# Reading an antibody interface on an FeS cluster biogenesis protein

A phenylalanine on a helix is the landmark of this site, an aromatic ring in a surface that also offers aspartates and glycine-rich loops. It belongs to an FeS cluster biogenesis domain-containing protein from Lactobacillaceae, and the binder is an antibody Fv.

Target sequence: MLNLHVTPSMQQLMADKRLSDRPLLLITDDGGGRYSLSGGACTIGAKFSLIVLTAPDARYPLSIQNDADWSLKTSDYDAAFMGPGLVLDYKNHQIQLRDNAGLLDSAVEIADGAAVLAAFNQGIVAKGESC

Starting heavy and light variable domains: VH: EVQLVESGGGLVQPGRSLRLSCTASGFSIKKGLMSWVRQAPGKGLEWVAEIENEANNYHTEYAESVKGRFTISRDDSKSIVYLQMNSLRTEDTALYYCTRVAKRLSQDGEVLFYYMIVWGKGTTVTVSS VL: DIQMTQSPSSVSASVGDRVTITCRASQSVNKYVNWYQQKPGKAPKLLIYAANLLQSGVPSRFSGSGSGTDFTLTISSLQPEDFASYFCQQGYVLPWTFGGGTKVEME

The predicted pose of the binder on its target:
């Protein structure tokens, strides 16, 4: 079971964007799925995205418990890359994801799920908002 | 579902060549560090080669036992990793696994360590006269 | 190259037994040792990374410890599905090297 600490600055960022009450996914970009992004590769580690949905997606059934009361989900594949002690932190205009084993991504991207799906269905890979 | 499926193994004579393929499904290898690990009959595991993603300039590394004879490559558009094995020797006889390699970074962006997070089913290479 | 010396090479055990496997590195690898399980006829599967962190989906009866050169994998109460081979691997310095393996067999 994944448990995410969302720092106060990261909570504030999502609140300022009016995204805190939306269904969310936390996924890696190498999943090759509907919500995969291109560009914005600012780290040599795995690349992660925070996807904002209009409604929950049954293809991502795994809940991520968190201290921000977000509706946050992922898949079994994406979860395999994340370990205990997950922290999502906003600082220096970048979103960091780390766990007890170290840093996973220093430039997590926020993306609109509907826009990503529209581009995916047309054979176009949508770009993320950060980095 | 997430899979790595190796193919191209077989029985070959010493000095001959063989090309292994590893096909990924359920995920893209495009941003992944990929490797080959082999297991000789009745023996342990031996890392063989690895290839980085495009962001890391497709950097490759080889075990000394295969350097100069084996070449790892990738086709990200097809999600396939290859291992070209030339000048095969009897000691190359093994079950060859393709792996997805994961890592963690320091705050300075340096890699702290690596581990093989996804393994394929393996393909058998037998080198004998 | 960093040699990983794993012991024992095999152990006979019964369901419910506590099984301990050790791995020694020829020089310090910090805490960066990973453990893999390989069931007969199957590919290896990651159990533990960075000495003591359980991979997603791995039962809590598996635990790891160690740093520097000496590392241990423990199965607190052996289950029928745990009869398999186990390998340590250092992920700190190229080339990545594995221990020789430990086969856990039904007594």
């Amino acid at each position: 079971m994944l448990n995410l600490h969302v720092t106060p600055s990261m909570q504030q960022l999502m609140a300022d964007k009016r995204l805190s009450d939306r269904p969310l996914l936390l996924i890696t970009d190498d999943g090759g799925g509907r919500y995969s992004l291109s560009g914005g590769a600012c780290t040599i580690g795995a690349k992660f995205s925070l996807i904002v949905l209009t409604a929950p997606d049954a293809r991502y059934p795994l809940s991520i418990q968190n201290d921000a009361d977000w509706s946050l989900k992922t898949s079994d594949y994406d979860a395999a890359f994340m370990g205990p002690g997950l922290v999502l932190d906003y600082k220096n205009h970048q979103i960091q994801l780390r766990d007890n084993a170290g840093l996973l991504d220093s430039a997590v991207e926020i993306a609109d799920g509907a826009a990503v799906l529209a581009a995916f269905n047309q054979g176009i890979v949508a770009k993320g908002e950060s980095c | 579902e997430v899979q790595l499926v190796e193919s191209g193994g077989g029985l070959v004579q010493p000095g001959r060549s063989l090309r292994l393929s590893c096909t990924a499904s359920g995920f893209s290898i495009k941003k992944g560090l990929m490797s080959w690990v082999r297991q000789a009959p009745g023996k342990g595991l031996e890392w063989v080669a690895e290839i980085e993603n495009e962001a890391n300039n497709y950097h490759t590394e080889y075990a000394e036992s295969v350097k100069g004879r084996f070449t790892i490559s990738r086709d990200d558009s097809k999600s396939i990793v290859y291992l070209q094995m030339n000048s095969l020797r009897t000691e190359d006889t093994a079950l060859y696994y393709c792996t997805r390699v994961a890592k963690r970074l320091s705050q300075d962006g340096e890699v702290l360590f690596y581990y093989m997070i996804v393994w394929g089913k393996g393909t058998t290479v037998t080198v004998s006269s | 190259d960093i040699q990983m010396t794993q012991s024992p090479s095999s152990v006979s055990a019964s369901v419910g037994d506590r099984v301990t496997i050790t791995c020694r590195a020829s020089q310090s690898v910090n805490k960066y040792v990973n453990w893999y399980q390989q069931k007969p006829g199957k590919a290896p599967k990651l159990l533990i990374y960075a000495a003591n962190l359980l991979q997603s989906g791995v039962p809590s009866r598996f635990s790891g410890s160690g740093s520097g050169t000496d590392f241990t994998l423990t199965i607190s109460s052996l289950q029928p599905e745990d009869f398999a081979s186990y390998f340590c691997q250092q992920g700190y310095v190229l080339p990545w090297t594995f221990g020789g393996g430990t086969k856990v067999e039904m007594e």

The structures and every change in binding described here come from computation, and none has been checked by measurement. Numbering runs sequentially along each chain, without an antibody numbering scheme. Binder residues are marked heavy or light, and each variant is made from and compared with the best design so far, the template.

In the starting model, heavy Arg100 and Ile117 of CDR-H3 rest against that phenylalanine, target Phe81. The same loop reaches the target stretch from Asp99 to Leu104. CDR-H1 meets target Asp29 and Asp30, while the light chain lies beside target Ala80 and Ala101.

## CDR-H3 and the neighbouring light chain rim

With heavy serine 106 to asparagine, predicted binding holds steady. The serine only grazes target Leu103, and the asparagine does the same. Exchanging small polar side chains probably matters little at so marginal a contact, and the template keeps its serine.

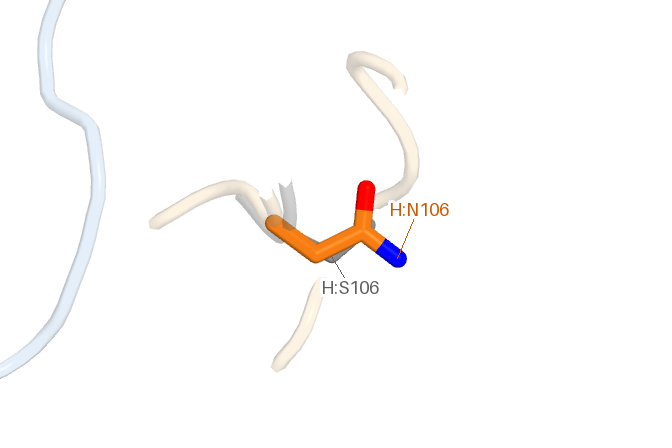
Heavy serine 106 to asparagine, with the old side chain gray and the new one orange; target residues, blue in the close-ups, are too distant to appear here. Only one of the repeated predictions is pictured each time, with dashes for its possible hydrogen bonds; the text follows the consensus of the predictions, so the two can differ.

Under heavy arginine 104 to asparagine plus heavy isoleucine 117 to glutamine, modelled binding is far worse. In the template, the arginine forms a salt bridge with target Asp99, hydrogen bonds to the backbone of target Phe81, and lies against target Ala101, Gly102 and Leu104. The isoleucine covers target Ala80 and Phe81.

The variant cannot be placed reliably on the target, so its contacts are unknown. It gives up both a charge and a hydrophobic side chain, and either could be responsible. The template stays.

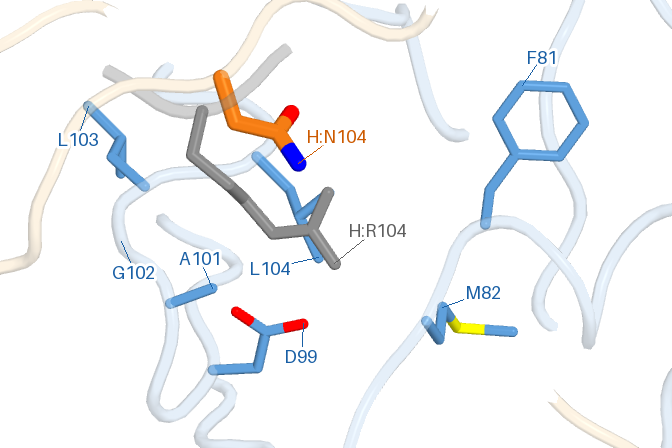
Heavy arginine 104 to asparagine, laid onto the template pose near target Phe81, Asp99 and Ala101 to Leu104.

Carrying heavy arginine 104 to glycine, the binder is predicted to bind far worse than the template. No dependable pose emerges, and this time the mutation stands alone. Glycine has no side chain to pair with target Asp99 or cover the residues around it, and it may also loosen the loop. The arginine is retained.

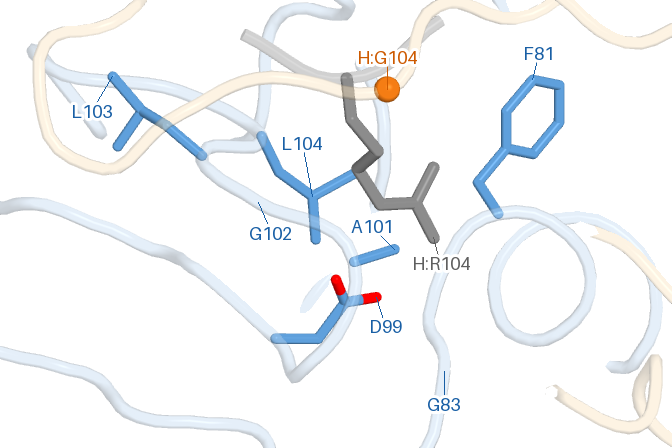
Heavy arginine 104 to glycine, overlaid on the template pose with target Phe81, Gly83, Asp99 and Leu104.

Between the template and the light lysine 31 to histidine variant, neither is the better predicted binder. This CDR-L1 lysine just brushes target Asn100, and the histidine makes no lasting contact. Light Leu53 picks up packing against target Pro84, without evident benefit. The position looks peripheral, and the mutation is not carried forward.

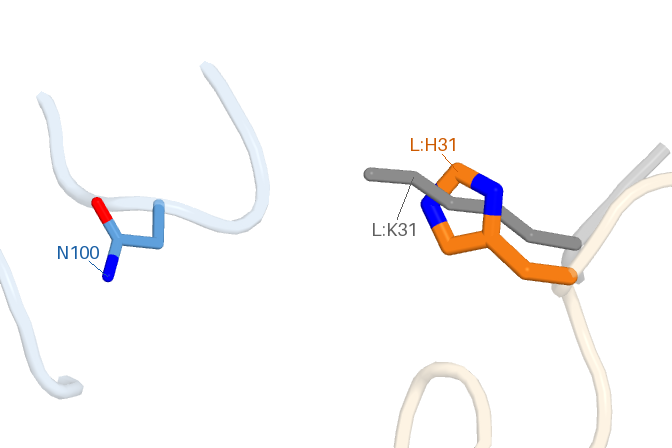
Light lysine 31 to histidine beside target Asn100.

With heavy arginine 104 to tryptophan, computed affinity falls sharply. The model finds no convincing arrangement for the complex. Tryptophan offers plenty of surface, but its rigid, neutral ring cannot replace the salt bridge to target Asp99. Taken with the glycine result, this suggests a need for charge and shape that bulk alone does not meet. The template is unchanged.

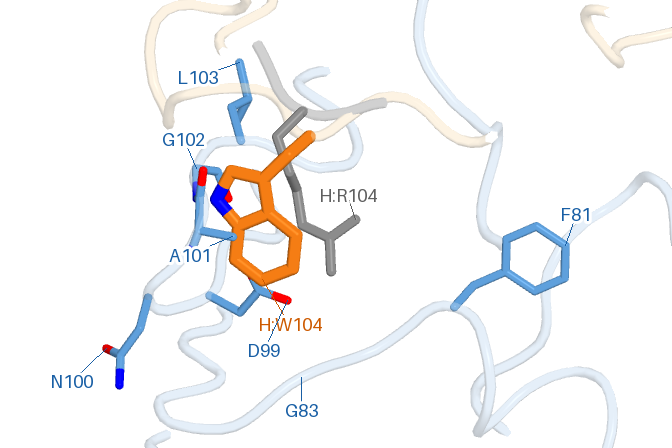
Heavy arginine 104 to tryptophan, placed on the template pose among target Phe81, Gly83 and Asp99 to Leu103.

In the variant combining heavy arginine 104 to lysine with heavy glycine 109 to leucine, predicted recognition is much poorer. There is no trustworthy pose to inspect. Lysine keeps the positive charge but lacks the reach and flat, hydrogen-bonding guanidinium of arginine, which may matter between target Asp99 and Phe81.

Be careful with that reading, though. Heavy Gly109 hardly meets target Ile44, yet a loop glycine can permit backbone angles that leucine disfavors. Either mutation could do the damage, and both are dropped.

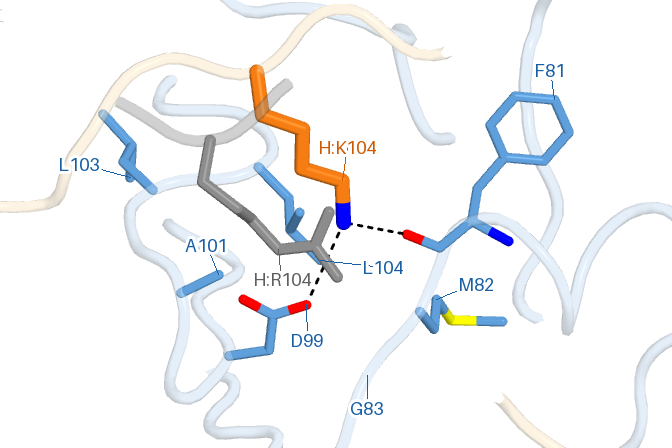
Heavy arginine 104 to lysine with target Phe81, Asp99, Ala101 and Leu104.

## Around the target helix and the CDR-L2 region

With heavy arginine 100 to methionine and light tyrosine 49 to arginine, predicted binding improves. Heavy Arg100 forms a salt bridge with target Asp30 and leans on target Phe81, whereas the methionine settles against target Ile44 and Tyr77. A flexible, nonpolar side chain plausibly suits those neighbours. In the light framework, the tyrosine's packing on target Ala101 gives way to glancing arginine contacts with target Ala80 to Gly83 and Asp99.

The pose also shifts. Heavy Lys103 and Arg104 lose their hydrogen bonds to the backbones of target Ile44 and Phe81, respectively. Heavy Ser28 rearranges its hydrogen bonding with target Asp30 and reaches target Gly32, while heavy Lys31 gains packing on target Asp30. This comparison alone cannot divide the credit, and both mutations enter the template.

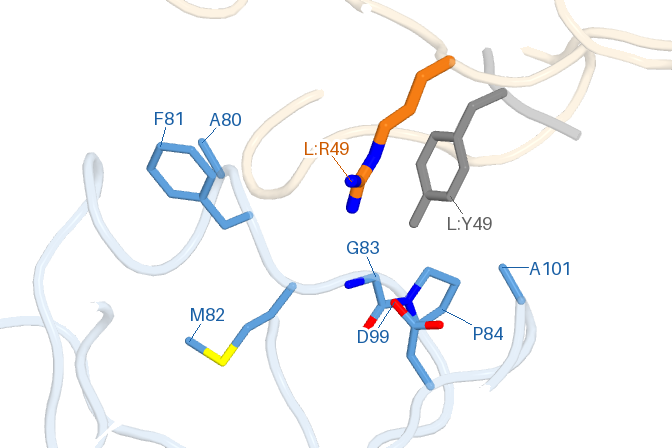
Light tyrosine 49 to arginine beside target Ala80 to Pro84, Asp99 and Ala101.

Under heavy arginine 104 to tryptophan together with light serine 56 to leucine, computed binding is far worse. In the shifted template, the arginine still pairs with target Asp99 and now hydrogen bonds to the backbone of target Gly102. The serine sits against target Ala79. The variant has no reliable pose. Tryptophan's earlier result makes it the likely cause, so little can be learned about the leucine, and neither is kept.

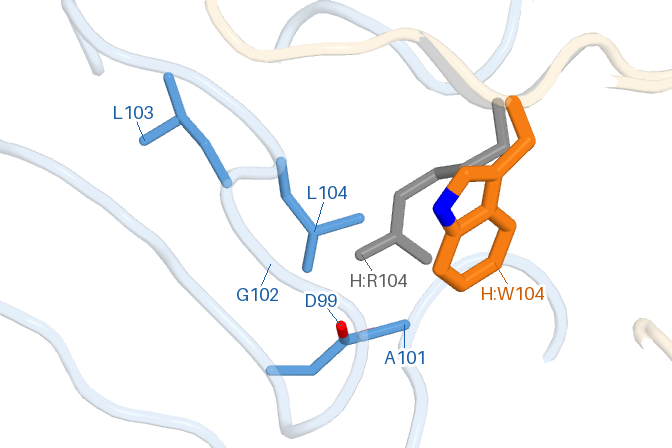
Heavy arginine 104 to tryptophan, superimposed on the template pose with target Asp99 and Ala101 to Leu104.

Carrying heavy lysine 30 to glutamine and heavy isoleucine 117 to phenylalanine, the binder is expected to bind far worse than the template. The lysine only skims target Asp30 and Gly31, while the isoleucine fits against target Ala80 and Phe81. A larger ring might crowd that helix, but with paired mutations and no settled pose, this remains a guess. The template stands.

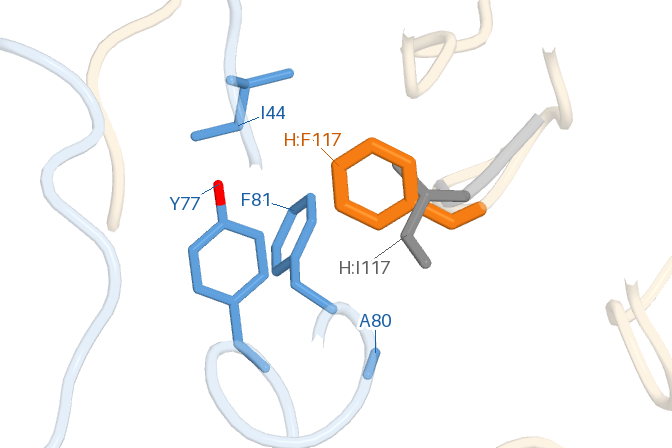
Heavy isoleucine 117 to phenylalanine, laid onto the template pose near target Ile44, Tyr77, Ala80 and Phe81.

Of the template and the light arginine 49 to tyrosine variant, the better predicted binder is the variant. The restored ring packs against target Ala101 in place of the arginine's loose contacts. The pose moves again, bringing heavy Met100 onto target Phe81. Heavy Lys31 leaves target Thr43 and Ile44 and gains hydrogen bonds to the backbones of target Asp30 and Leu37, while heavy Ser28 loses its packing on target Gly32.

This becomes the template, and it differs from the start only by heavy Met100. The reversion therefore separates the earlier pair: the methionine is favorable by itself, and light Arg49 was holding it back.

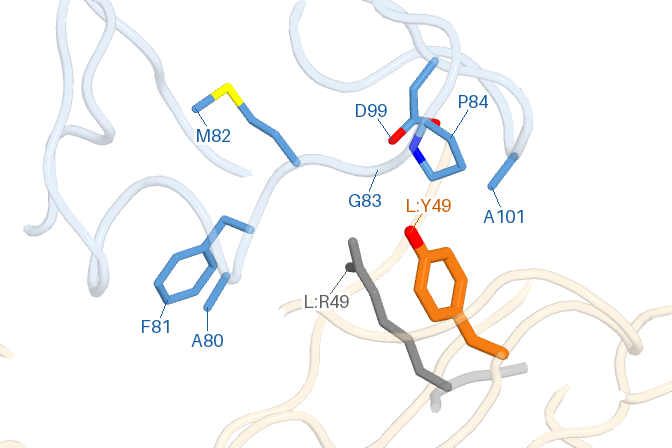
Light arginine 49 to tyrosine with target Ala80 to Pro84, Asp99 and Ala101.

## CDR-H1 and the acidic loop

With heavy lysine 31 to tyrosine and heavy arginine 104 to serine, predicted affinity drops steeply. The template's lysine forms a salt bridge with target Asp29, hydrogen bonds with the backbones of target Asp30 and Leu37, and lies against target Gly31 and Lys47. The mutations thus remove the charged partners of both target Asp29 and Asp99, and no credible pose remains. The cost of losing the lysine cannot be separated out, and the template keeps both basic residues.

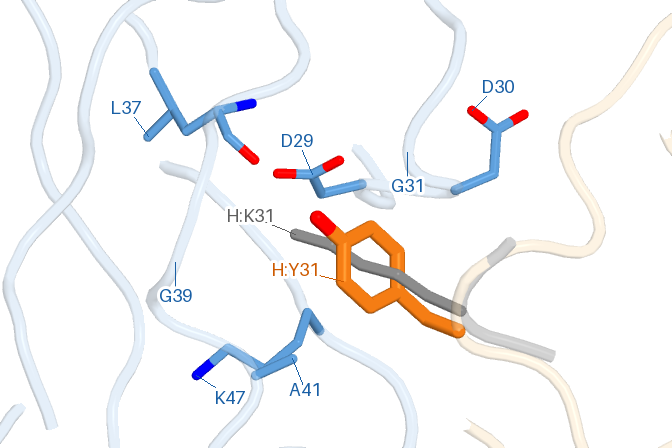
Heavy lysine 31 to tyrosine, overlaid on the template pose with target Asp29, Asp30, Leu37 and Lys47.

In the variant with heavy serine 28 to histidine and light leucine 53 to isoleucine, modelled recognition is better. Like the serine, the histidine touches target Asp30 and hydrogen bonds to it through its own backbone. The serine's bond to the backbone of target Asp30 is replaced by a bond to that of target Gly32, where the histidine also packs. Glycine leaves the main chain exposed, which may suit a flat, polar ring. Heavy Lys30 gains a backbone-to-backbone hydrogen bond with target Asp30 as well.

Light Ile53 keeps the leucine's contacts with target Pro84 and Ala101 but lets go of target Asn100. The added contacts are in CDR-H1, although neither mutation is tested alone. Both join the template.

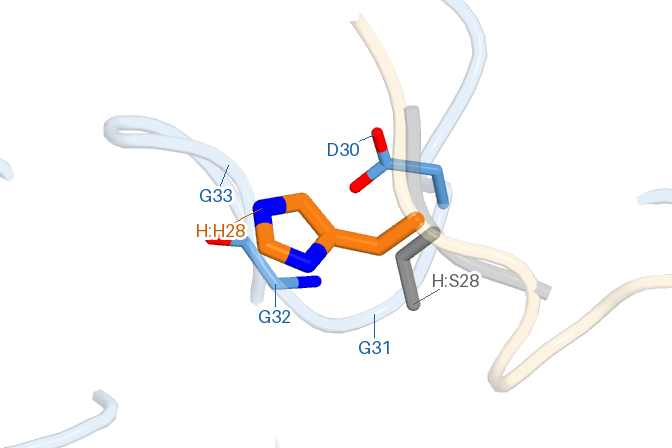
Heavy serine 28 to histidine against target Asp30, Gly31, Gly32 and Gly33.

## The light framework and CDR-H3 along the target strands

With light tyrosine 49 to proline, predicted binding weakens greatly. In this template the tyrosine only brushes target Met82 to Pro84, Asp99 and Ala101, and proline holds no steady contact. Those small losses hardly explain the result.

Proline lacks a backbone NH and restricts the chain, so it may distort the framework leading into CDR-L2. Distant contacts do change: heavy Lys31, Ala55 and Asn56 lose their packing on target Lys47, Ala41 and Ile44, respectively, although heavy Arg104 and Ile117 regain contacts with the target helix. The tyrosine stays.

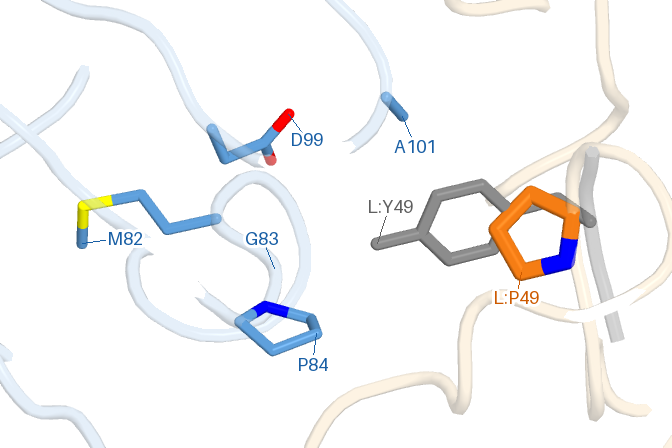
Light tyrosine 49 to proline near target Met82, Gly83, Pro84, Asp99 and Ala101.

Under heavy arginine 104 to glutamine and heavy leucine 105 to proline, computed binding is far worse. The leucine packs against target Ile44, Gly45 and Leu103, and its backbone pairs with that of target Leu103. Proline could disrupt this pairing, while neutral glutamine cannot make the arginine's salt bridge with target Asp99. The variant yields no dependable pose, the effects cannot be separated, and neither mutation is adopted.

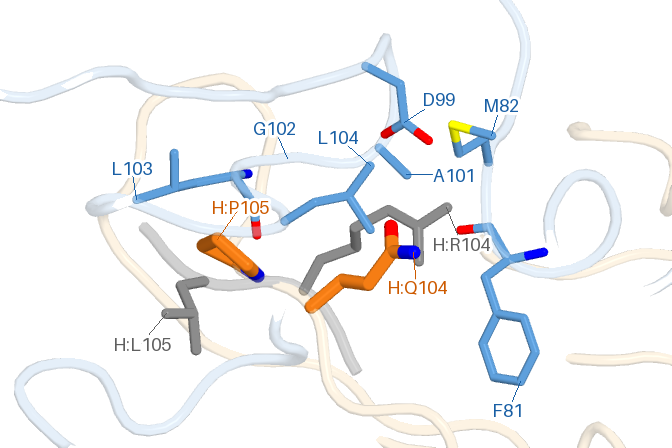
Heavy arginine 104 to glutamine and heavy leucine 105 to proline, laid onto the template pose with target Phe81, Asp99 and Ala101 to Leu104.

## The whole interface

The best design carries heavy serine 28 to histidine, heavy arginine 100 to methionine and light leucine 53 to isoleucine. It is predicted to bind far better than the start, and its interface is modelled with confidence.

Final sequences: VH: EVQLVESGGGLVQPGRSLRLSCTASGFHIKKGLMSWVRQAPGKGLEWVAEIENEANNYHTEYAESVKGRFTISRDDSKSIVYLQMNSLRTEDTALYYCTMVAKRLSQDGEVLFYYMIVWGKGTTVTVSS VL: DIQMTQSPSSVSASVGDRVTITCRASQSVNKYVNWYQQKPGKAPKLLIYAANILQSGVPSRFSGSGSGTDFTLTISSLQPEDFASYFCQQGYVLPWTFGGGTKVEME

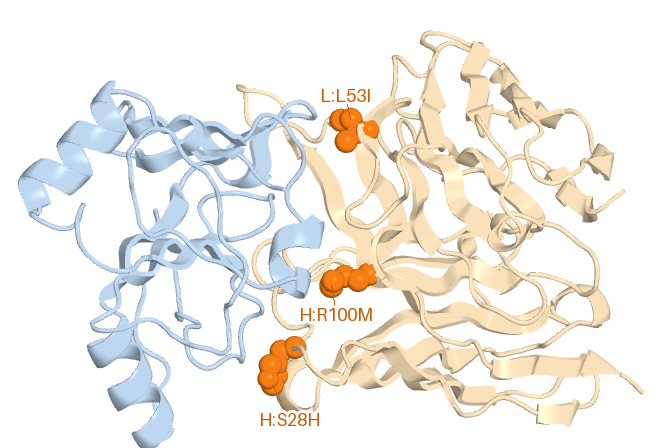
The final complex, with the target pale blue, the binder pale orange and the side chains that differ from the start as orange spheres.

The predictions favor, above all, an arginine at heavy 104 facing target Asp99. Every variant lacking it fares far worse, though only glycine and tryptophan are tested alone. Around target Phe81 they favor nonpolar side chains, with methionine at heavy 100 and isoleucine retained at heavy 117. Tyrosine is preferred at light 49 over both arginine and proline.

On the weaker evidence of paired mutations, they also favor lysine at heavy 31 for target Asp29, leucine at heavy 105 alongside target Leu103, and histidine at heavy 28 together with isoleucine at light 53. Heavy 106 and light 31 appear indifferent to the mutations tried. The things to avoid, by these predictions, are removing the positive partners of target Asp99 and probably Asp29, and putting proline where the backbone supports the framework or pairs with the target.